Scientist: How does a small helical binder cover a surface where exposed aromatic and aliphatic side chains lie among charged and polar ones? That is the problem on this HTH marR-type domain-containing protein from Rhodobacterales.

The target sequence is MSDRQLKLDDQLCFALYAATNAITRAYKPRLELIGLTYPQYLVMMTLWQHGALNIRQIGKRLKLPANGITPMLDRLEEAGFITRMRDRRDRRIVNIELTPRGAELEQQAANIQLAVVCETQMQEGALNSLRSELQALTEKLETEGETTD

The starting minibinder is SKTAIEEWKEEGNGYYQMQMEIHSNFIALMLEDGKTFEEIEKVTGFSEKEIKEFIEYYEEEQKKAQ

Backbone model:
Amino acid sequence: MSDRQLKLDDQLCFALYAATNAITRAYKPRLELIGLTYPQYLVMMTLWQHGALNIRQIGKRLKLPANGITPMLDRLEEAGFITRMRDRRDRRIVNIELTPRGAELEQQAANIQLAVVCETQMQEGALNSLRSELQALTEKLETEGETTD
Amino acid sequence: SKTAIEEWKEEGNGYYQMQMEIHSNFIALMLEDGKTFEEIEKVTGFSEKEIKEFIEYYEEEQKKAQ
């Protein structure tokens, strides 16, 4: 039997939670200056990176259900950052595209990302290694239970 | 000014519920660990009002799990 004491401050899951809060908190006041909430910033990032996407593709990439995406899209469209168009081949599909204002916002968001990275006071190599280790952890856990078939 | 929880409600019910579940569980763990509200505020960045809302959510969810 293990006699070791479990301490919350030693747990990886708690460290990840605390780090996520700290990073998100660093983004919030900066993103407000350009009219975005943090989740809206994530939606915009998928569009800056991939171009036009439909609602299902955005939800899948962000791991969010459709009822969490549609209100965000409403607000982004009201702000003039995106437009919606029904697909001509399948009218059930709504394609999401950046407006010129939404596309131009990427540079301001990139400057914000740089400022947050600088605030970490971590070297670029250390940040890259940390990101790679977290990605490897996620991949390992997501492939758990694969069959040999 | 709006609290984080009020902003999440405006982002949509699915997003709101995801955030409430994550934060309420960890805040409950921090309380069980003996952390004060001040220590929880430092780790999370949430106000005392928001922390109390997470605690209420956690307690309601525990009742549903019965």
């Amino acid at each position: 039997m293990s006699d070791r004491q479990l301490k919350l401050d030693d747990q990886l899951c708690f460290a990840l939670y605390a780090a996520t809060n700290a990073i998100t908190r660093a983004y919030k006041p900066r993103l407000e200056l350009i009219g975005l909430t943090y989740p809206q910033y994530l939606v915009m990032m998928t569009l800056w990176q991939h171009g036009a996407l439909n609602i299902r593709q955005i939800g899948k990439r962000l791991k969010l259900p459709a009822n969490g995406i549609t209100p965000m899209l409403d607000r982004l469209e009201e702000a003039g950052f995106i437009t919606r168009m029904r697909d001509r081949r399948d009218r059930r599909i709504v394609n999401i595209e950046l407006t010129p204002r939404g596309a131009e916002l990427e540079q301001q968001a990139a400057n914000i990302q740089l400022a947050v990275v600088c605030e970490t006071q971590m070297q670029e190599g250390a940040l890259n290694s940390l990101r790679s280790e977290l990605q490897a952890l996620t991949e390992k856990l997501e492939t758990e239970g694969e069959t040999t078939d | 000014s709006k609290t984080a929880i009020e902003e999440w409600k405006e982002e949509g019910n699915g997003y709101y519920q995801m955030q409430m579940e994550i934060h309420s569980n960890f805040i409950a763990l921090m309380l069980e660990d003996g952390k004060t509200f001040e220590e929880i505020e430092k780790v999370t960045g949430f106000s005392e009002k928001e922390i109390k809302e997470f605690i209420e959510y956690y307690e309601e969810e525990q009742k549903k799990a019965q």

Colleague: It has to bury the greasy patches while giving polar groups partners or access to water. The structures and binding effects here are computed, not measured, and may be mistaken.

Scientist: What does E11->G/M30->A/V43->I/F46->L do to the binder?

Colleague: Predicted affinity decreases sharply, and no reliable pose emerges. Glycine cannot make E11's hydrogen bonds to target T37 and Q40, and alanine shortens the side chain resting on target F14. Either could contribute.

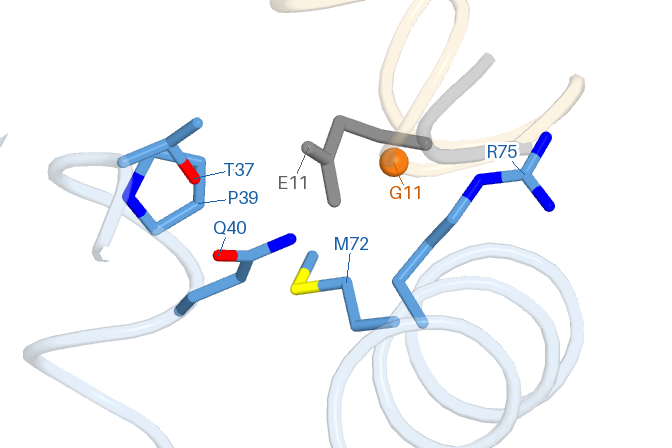
E11->G beside target T37, P39 and Q40, with the old side chain gray, the new one orange and target residues blue. Here and below, any dashes link polar atoms that lie close in one sampled model; the text counts only contacts that most of the models share.

Scientist: And Y15->M alone, in the second helix?

Colleague: It is a poorer predicted binder, with an uncertain placement. The parent's tyrosine lies against target P39, L64 and M72. A flexible methionine probably covers that patch less well than a broad ring.

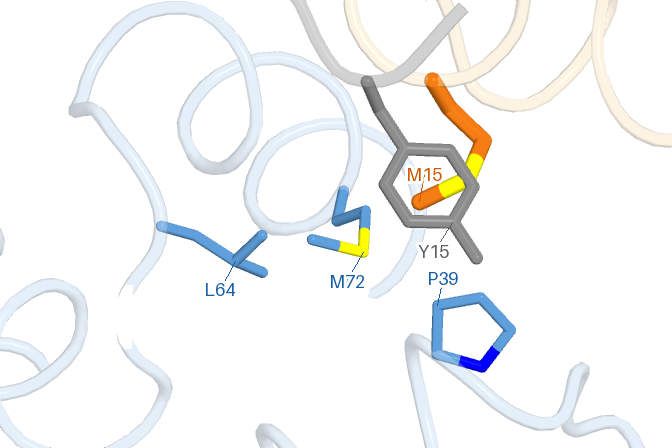
Y15->M near target P39, L64 and M72.

Scientist: What about E10->K/E11->D/F26->M/T44->L?

Colleague: This mutant comes out behind in the prediction and has no dependable pose. Aspartate keeps E11's charge but shortens its reach, while methionine replaces the ring on target C13, F14 and Y17. The substitutions' effects cannot be separated.

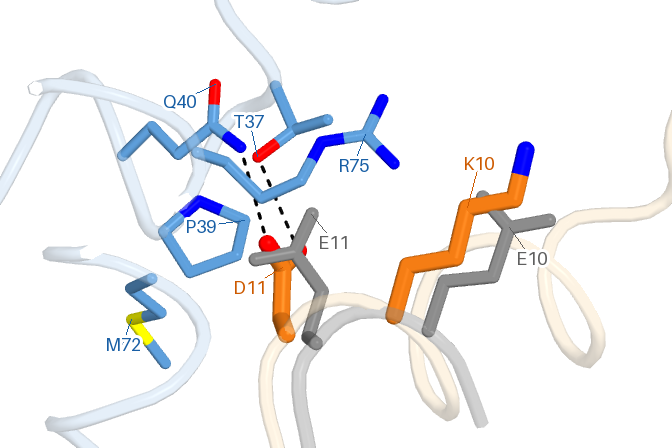
E11->D and E10->K near target T37, Q40 and R75.

Scientist: Does I22->V, in the second helix, change anything?

Colleague: Predicted affinity is about the same. Valine touches target Y17 as isoleucine does, so the extra carbon seems to add little. The parent keeps I22.

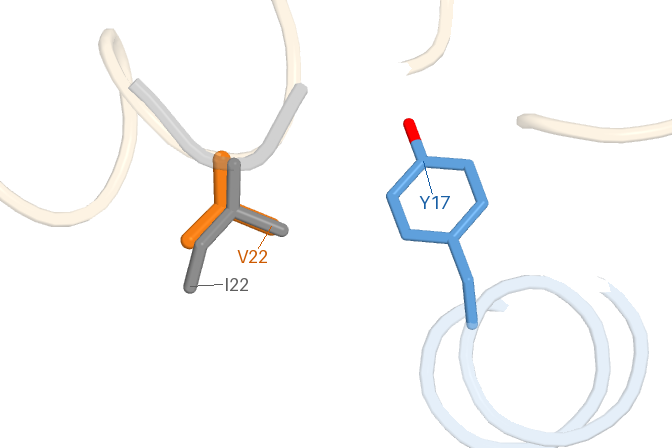
I22->V beside target Y17.

Scientist: How does E7->Y fare in the first helix?

Colleague: Predicted affinity decreases, and the pose is unresolved. E7 forms a salt bridge with target K28, although target E32 is also close. Removing the charge plausibly costs more in attraction than it relieves in repulsion.

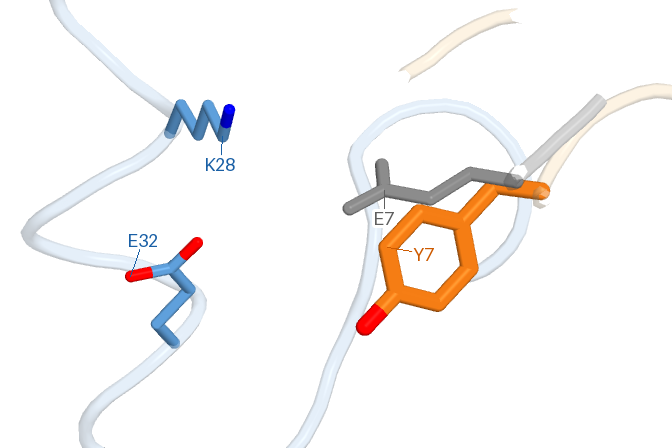
E7->Y near target K28 and E32.

Scientist: What happens with H23->S/F26->I/K35->W/V43->E?

Colleague: It comes out far behind in the prediction, without a trustworthy pose. In the parent, H23 hydrogen-bonds to target Y17, K35 pairs with target D9, and F26 and V43 both touch target F14. Losing those partners or placing a carboxylate on that nonpolar patch could each hurt.

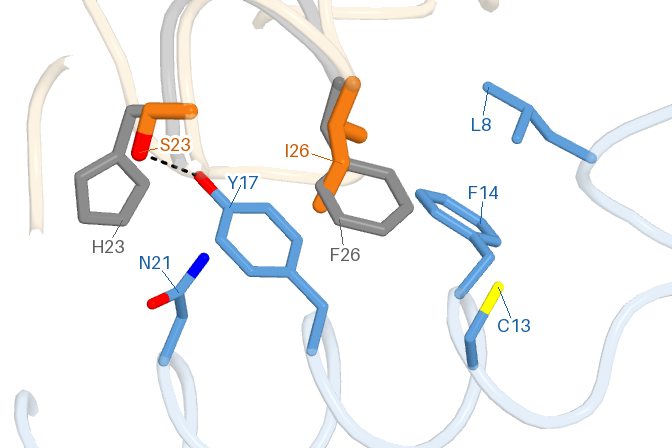
F26->I and H23->S near target C13, F14 and Y17.

Scientist: And E11->I by itself?

Colleague: That makes a poorer predicted binder, with no settled pose. Isoleucine could offer nonpolar contact to target P39, but cannot hydrogen-bond to T37 or Q40. This suggests the glutamate's polar end matters.

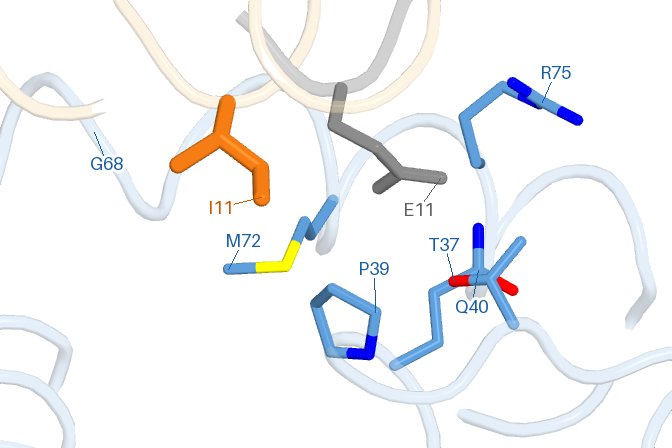
E11->I near target T37, P39 and Q40.

Scientist: What does Y15->F/L29->I/K35->Q/K42->L give?

Colleague: A large decrease in predicted affinity, and no credible pose. Binder position 15 keeps its ring but loses its hydroxyl, and glutamine cannot form K35's salt bridge to target D9. The parent's L29 and K42 only graze the target. No single cause stands out.

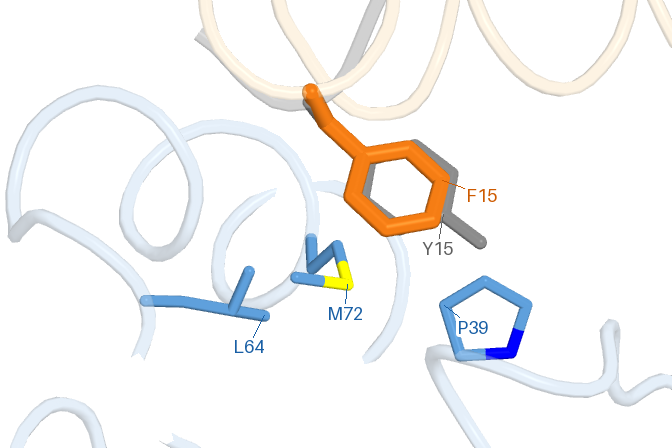
Y15->F near target P39, L64 and M72.

Scientist: What about I22->R/F26->Y/D33->Q/F46->L?

Colleague: It is a much better predicted binder and becomes the parent. R22 retains contact with target Y17, reaches T20 and hydrogen-bonds to N21. Y26 lies against target L8, F14 and Y17 and hydrogen-bonds to C13's backbone. Q33 removes a negative charge near target D9 and hydrogen-bonds to L8's backbone. Binder L46, in a loop, makes no lasting contact.

Binder V43 also gains contact with target Y17 and a backbone hydrogen bond to N21, while binder T44 loses its bond to target R25. Better polar pairing around the aromatic patch may explain the gain, but no substitution earns it individually.

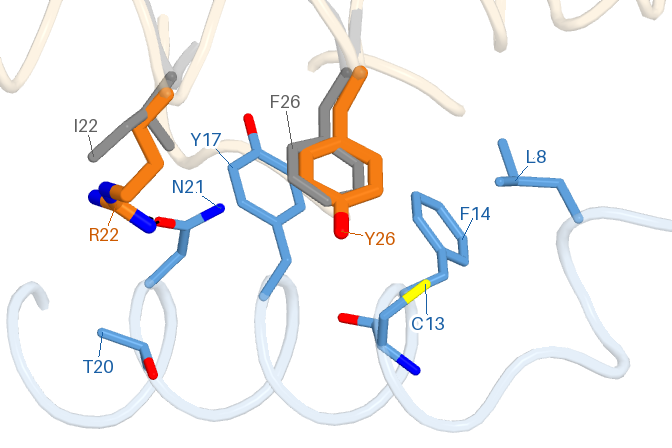
F26->Y and I22->R near target C13, F14, Y17, T20 and N21.

Scientist: From that parent, what does M30->S do in the second helix?

Colleague: Predicted affinity decreases steeply. Serine loses methionine's contact with target F14. Binder L29 and Q33 also stop packing against target L8, and Y26 loses its bond to target C13. Methionine seems to support the surrounding interface.

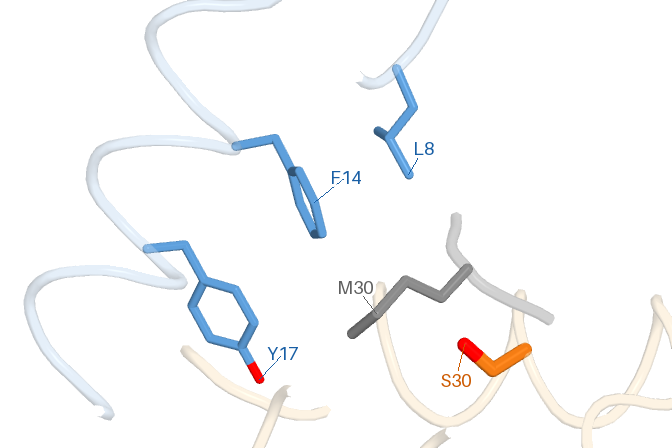
M30->S near target L8, F14 and Y17.

Scientist: And E7->R/E10->K/E11->D/V43->A?

Colleague: The prediction puts it far behind, with no reliable placement. The binder's new positive charges could repel target K28 and R75, and alanine offers less surface than V43 to target F14, Y17 and A18. These remain possibilities.

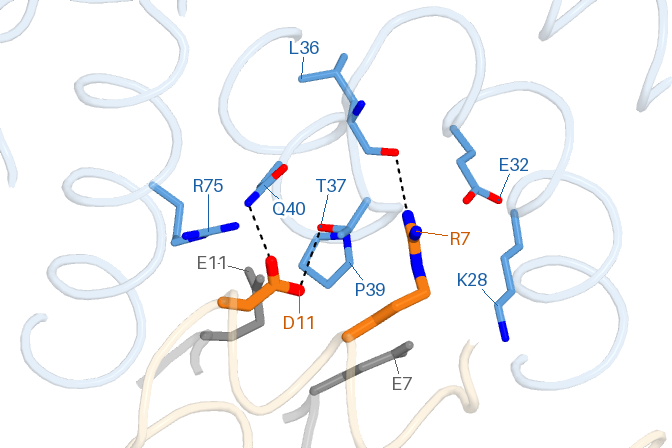
E11->D and E7->R near target K28, E32, T37 and Q40.

Scientist: How about E7->R/E11->D/Y15->H/Y26->V?

Colleague: This is a much poorer predicted binder, and it adopts a different pose. R7 and D11 lack the glutamates' contacts, H15 only brushes target Q121, and V26 meets target L114. Changing both rings and both acids apparently undoes the original fit.

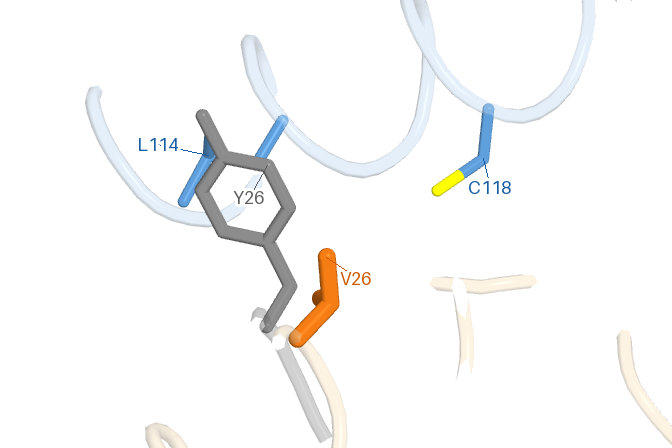
Y26->V near target L114 and C118, with the old binder laid onto the new pose.

Scientist: What about A28->P, in the binder's second helix?

Colleague: Predicted affinity increases, and this mutant becomes the parent. Neither residue steadily touches the target, while binder Y26 loses its bond to target C13 and binder Q33 its packing on target L8. The contacts do not explain the gain. Proline often bends a helix, but such an effect here is conjecture.

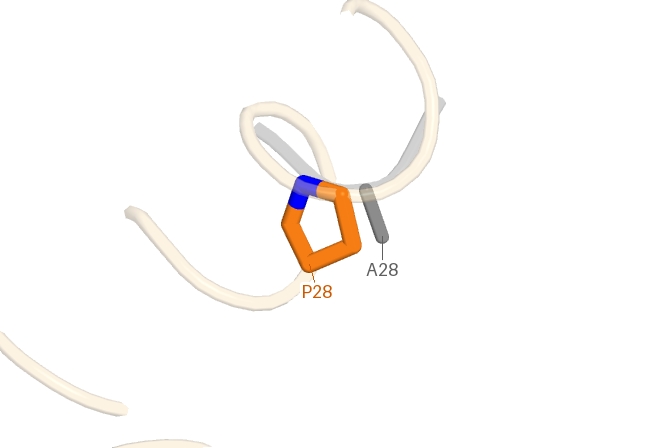
A28->P, with no target residue close enough to be drawn.

Scientist: And M30->Y?

Colleague: It comes out far behind in the prediction. Tyrosine keeps contact with target F14 and adds L8, but binder Y26 loses L8 and C13, and binder L29 loses L8. The ring may crowd its neighbors. Together with serine, this suggests the position needs methionine's size and flexibility.

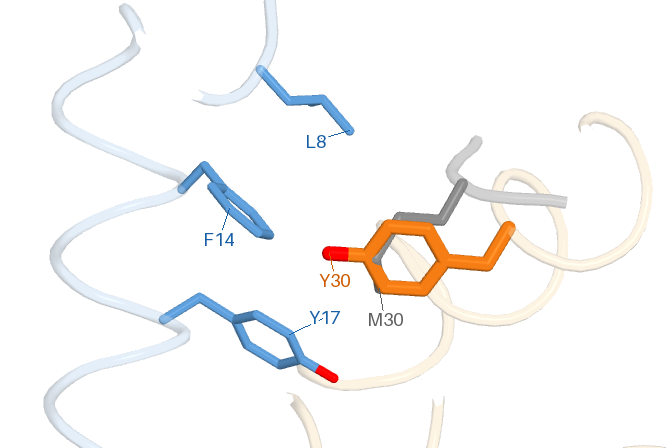
M30->Y near target L8, F14 and Y17.

Scientist: What does E7->Q/G12->D/H23->F/L29->K do?

Colleague: Predicted affinity decreases greatly, leaving the pose uncertain. The substitutions remove the groups that pair with target K28 and hydrogen-bond to Y17, and put a charge where leucine meets target L8. Replacing the binder's loop glycine could also strain its backbone.

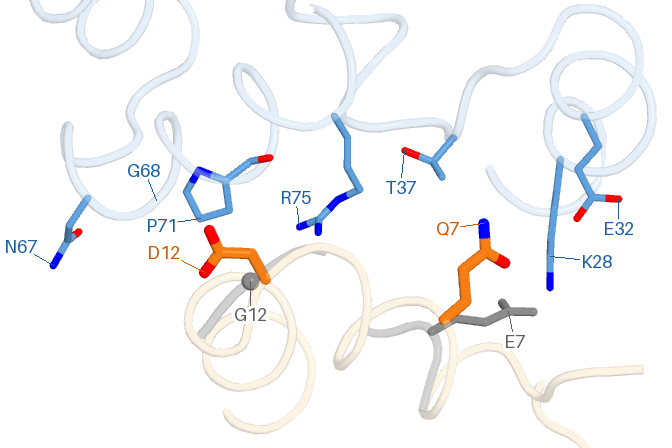
G12->D and E7->Q near target K28, E32 and P71, with the mutant laid onto the parent's pose.

Scientist: And E11->K/I27->F/L29->V/V43->L?

Colleague: That is a far poorer predicted binder, lacking a dependable pose. Lysine reverses the charge facing target T37 and Q40. The other substitutions reshape nonpolar side chains near target L8, F14 and Y17, so the blame cannot be assigned.

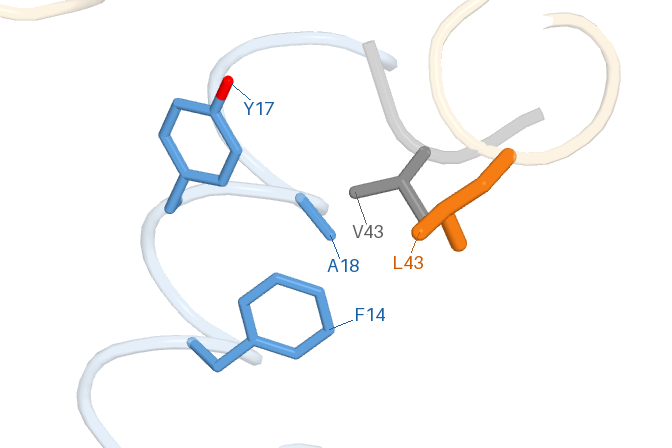
V43->L near target F14, Y17 and A18, with the mutant laid onto the parent's pose.

Scientist: What about Y15->W/M18->F/R22->N/Y26->F?

Colleague: It comes out behind in the prediction. W15 adds contact with target Y38 and L64, F18 stays on L64, and F26 keeps tyrosine's packing partners. N22 still touches target Y17 but loses arginine's hydrogen bond to N21. That loss may matter, though it is not isolated and binder Q33 and T44 regain hydrogen bonds elsewhere.

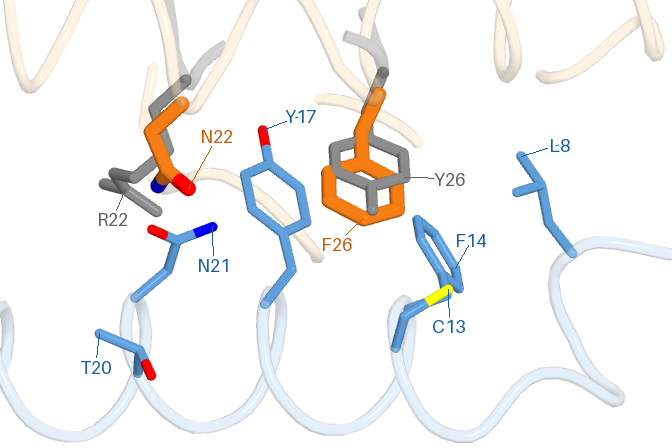
Y26->F and R22->N near target F14, Y17 and N21.

Scientist: Which design is best overall?

Colleague: The one carrying I22->R/F26->Y/A28->P/D33->Q/F46->L, a much better predicted binder than the start, with a confidently modelled interface.

Its sequence is SKTAIEEWKEEGNGYYQMQMERHSNYIPLMLEQGKTFEEIEKVTGLSEKEIKEFIEYYEEEQKKAQ

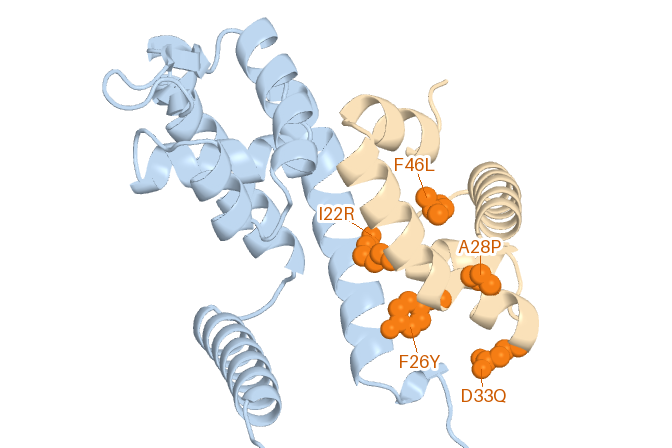
The final complex, with the target pale blue, the binder pale orange and side chains that differ from the start as orange spheres.

Scientist: So what does this target want?

Colleague: The predictions favor covering target L8, C13, F14 and Y17 with an aromatic ring at binder position 26, methionine at 30, and aliphatic L29 and V43. They favor binder Y15 on target P39 and M72, with binder M18 on target L64. Around those patches, they favor binder E7 opposite target K28 and binder E11 reaching target T37 and Q40.

The evidence for binder R22, H23 and K35, which pair with target N21, Y17 and D9, comes only from combined substitutions, as does that for Q33 and L46. Binder P28 is favored for unexplained reasons. The predictions argue against replacing E7 or E11 with hydrophobic residues, giving up the ring at 15, or making position 30 either small and polar or bulky and aromatic.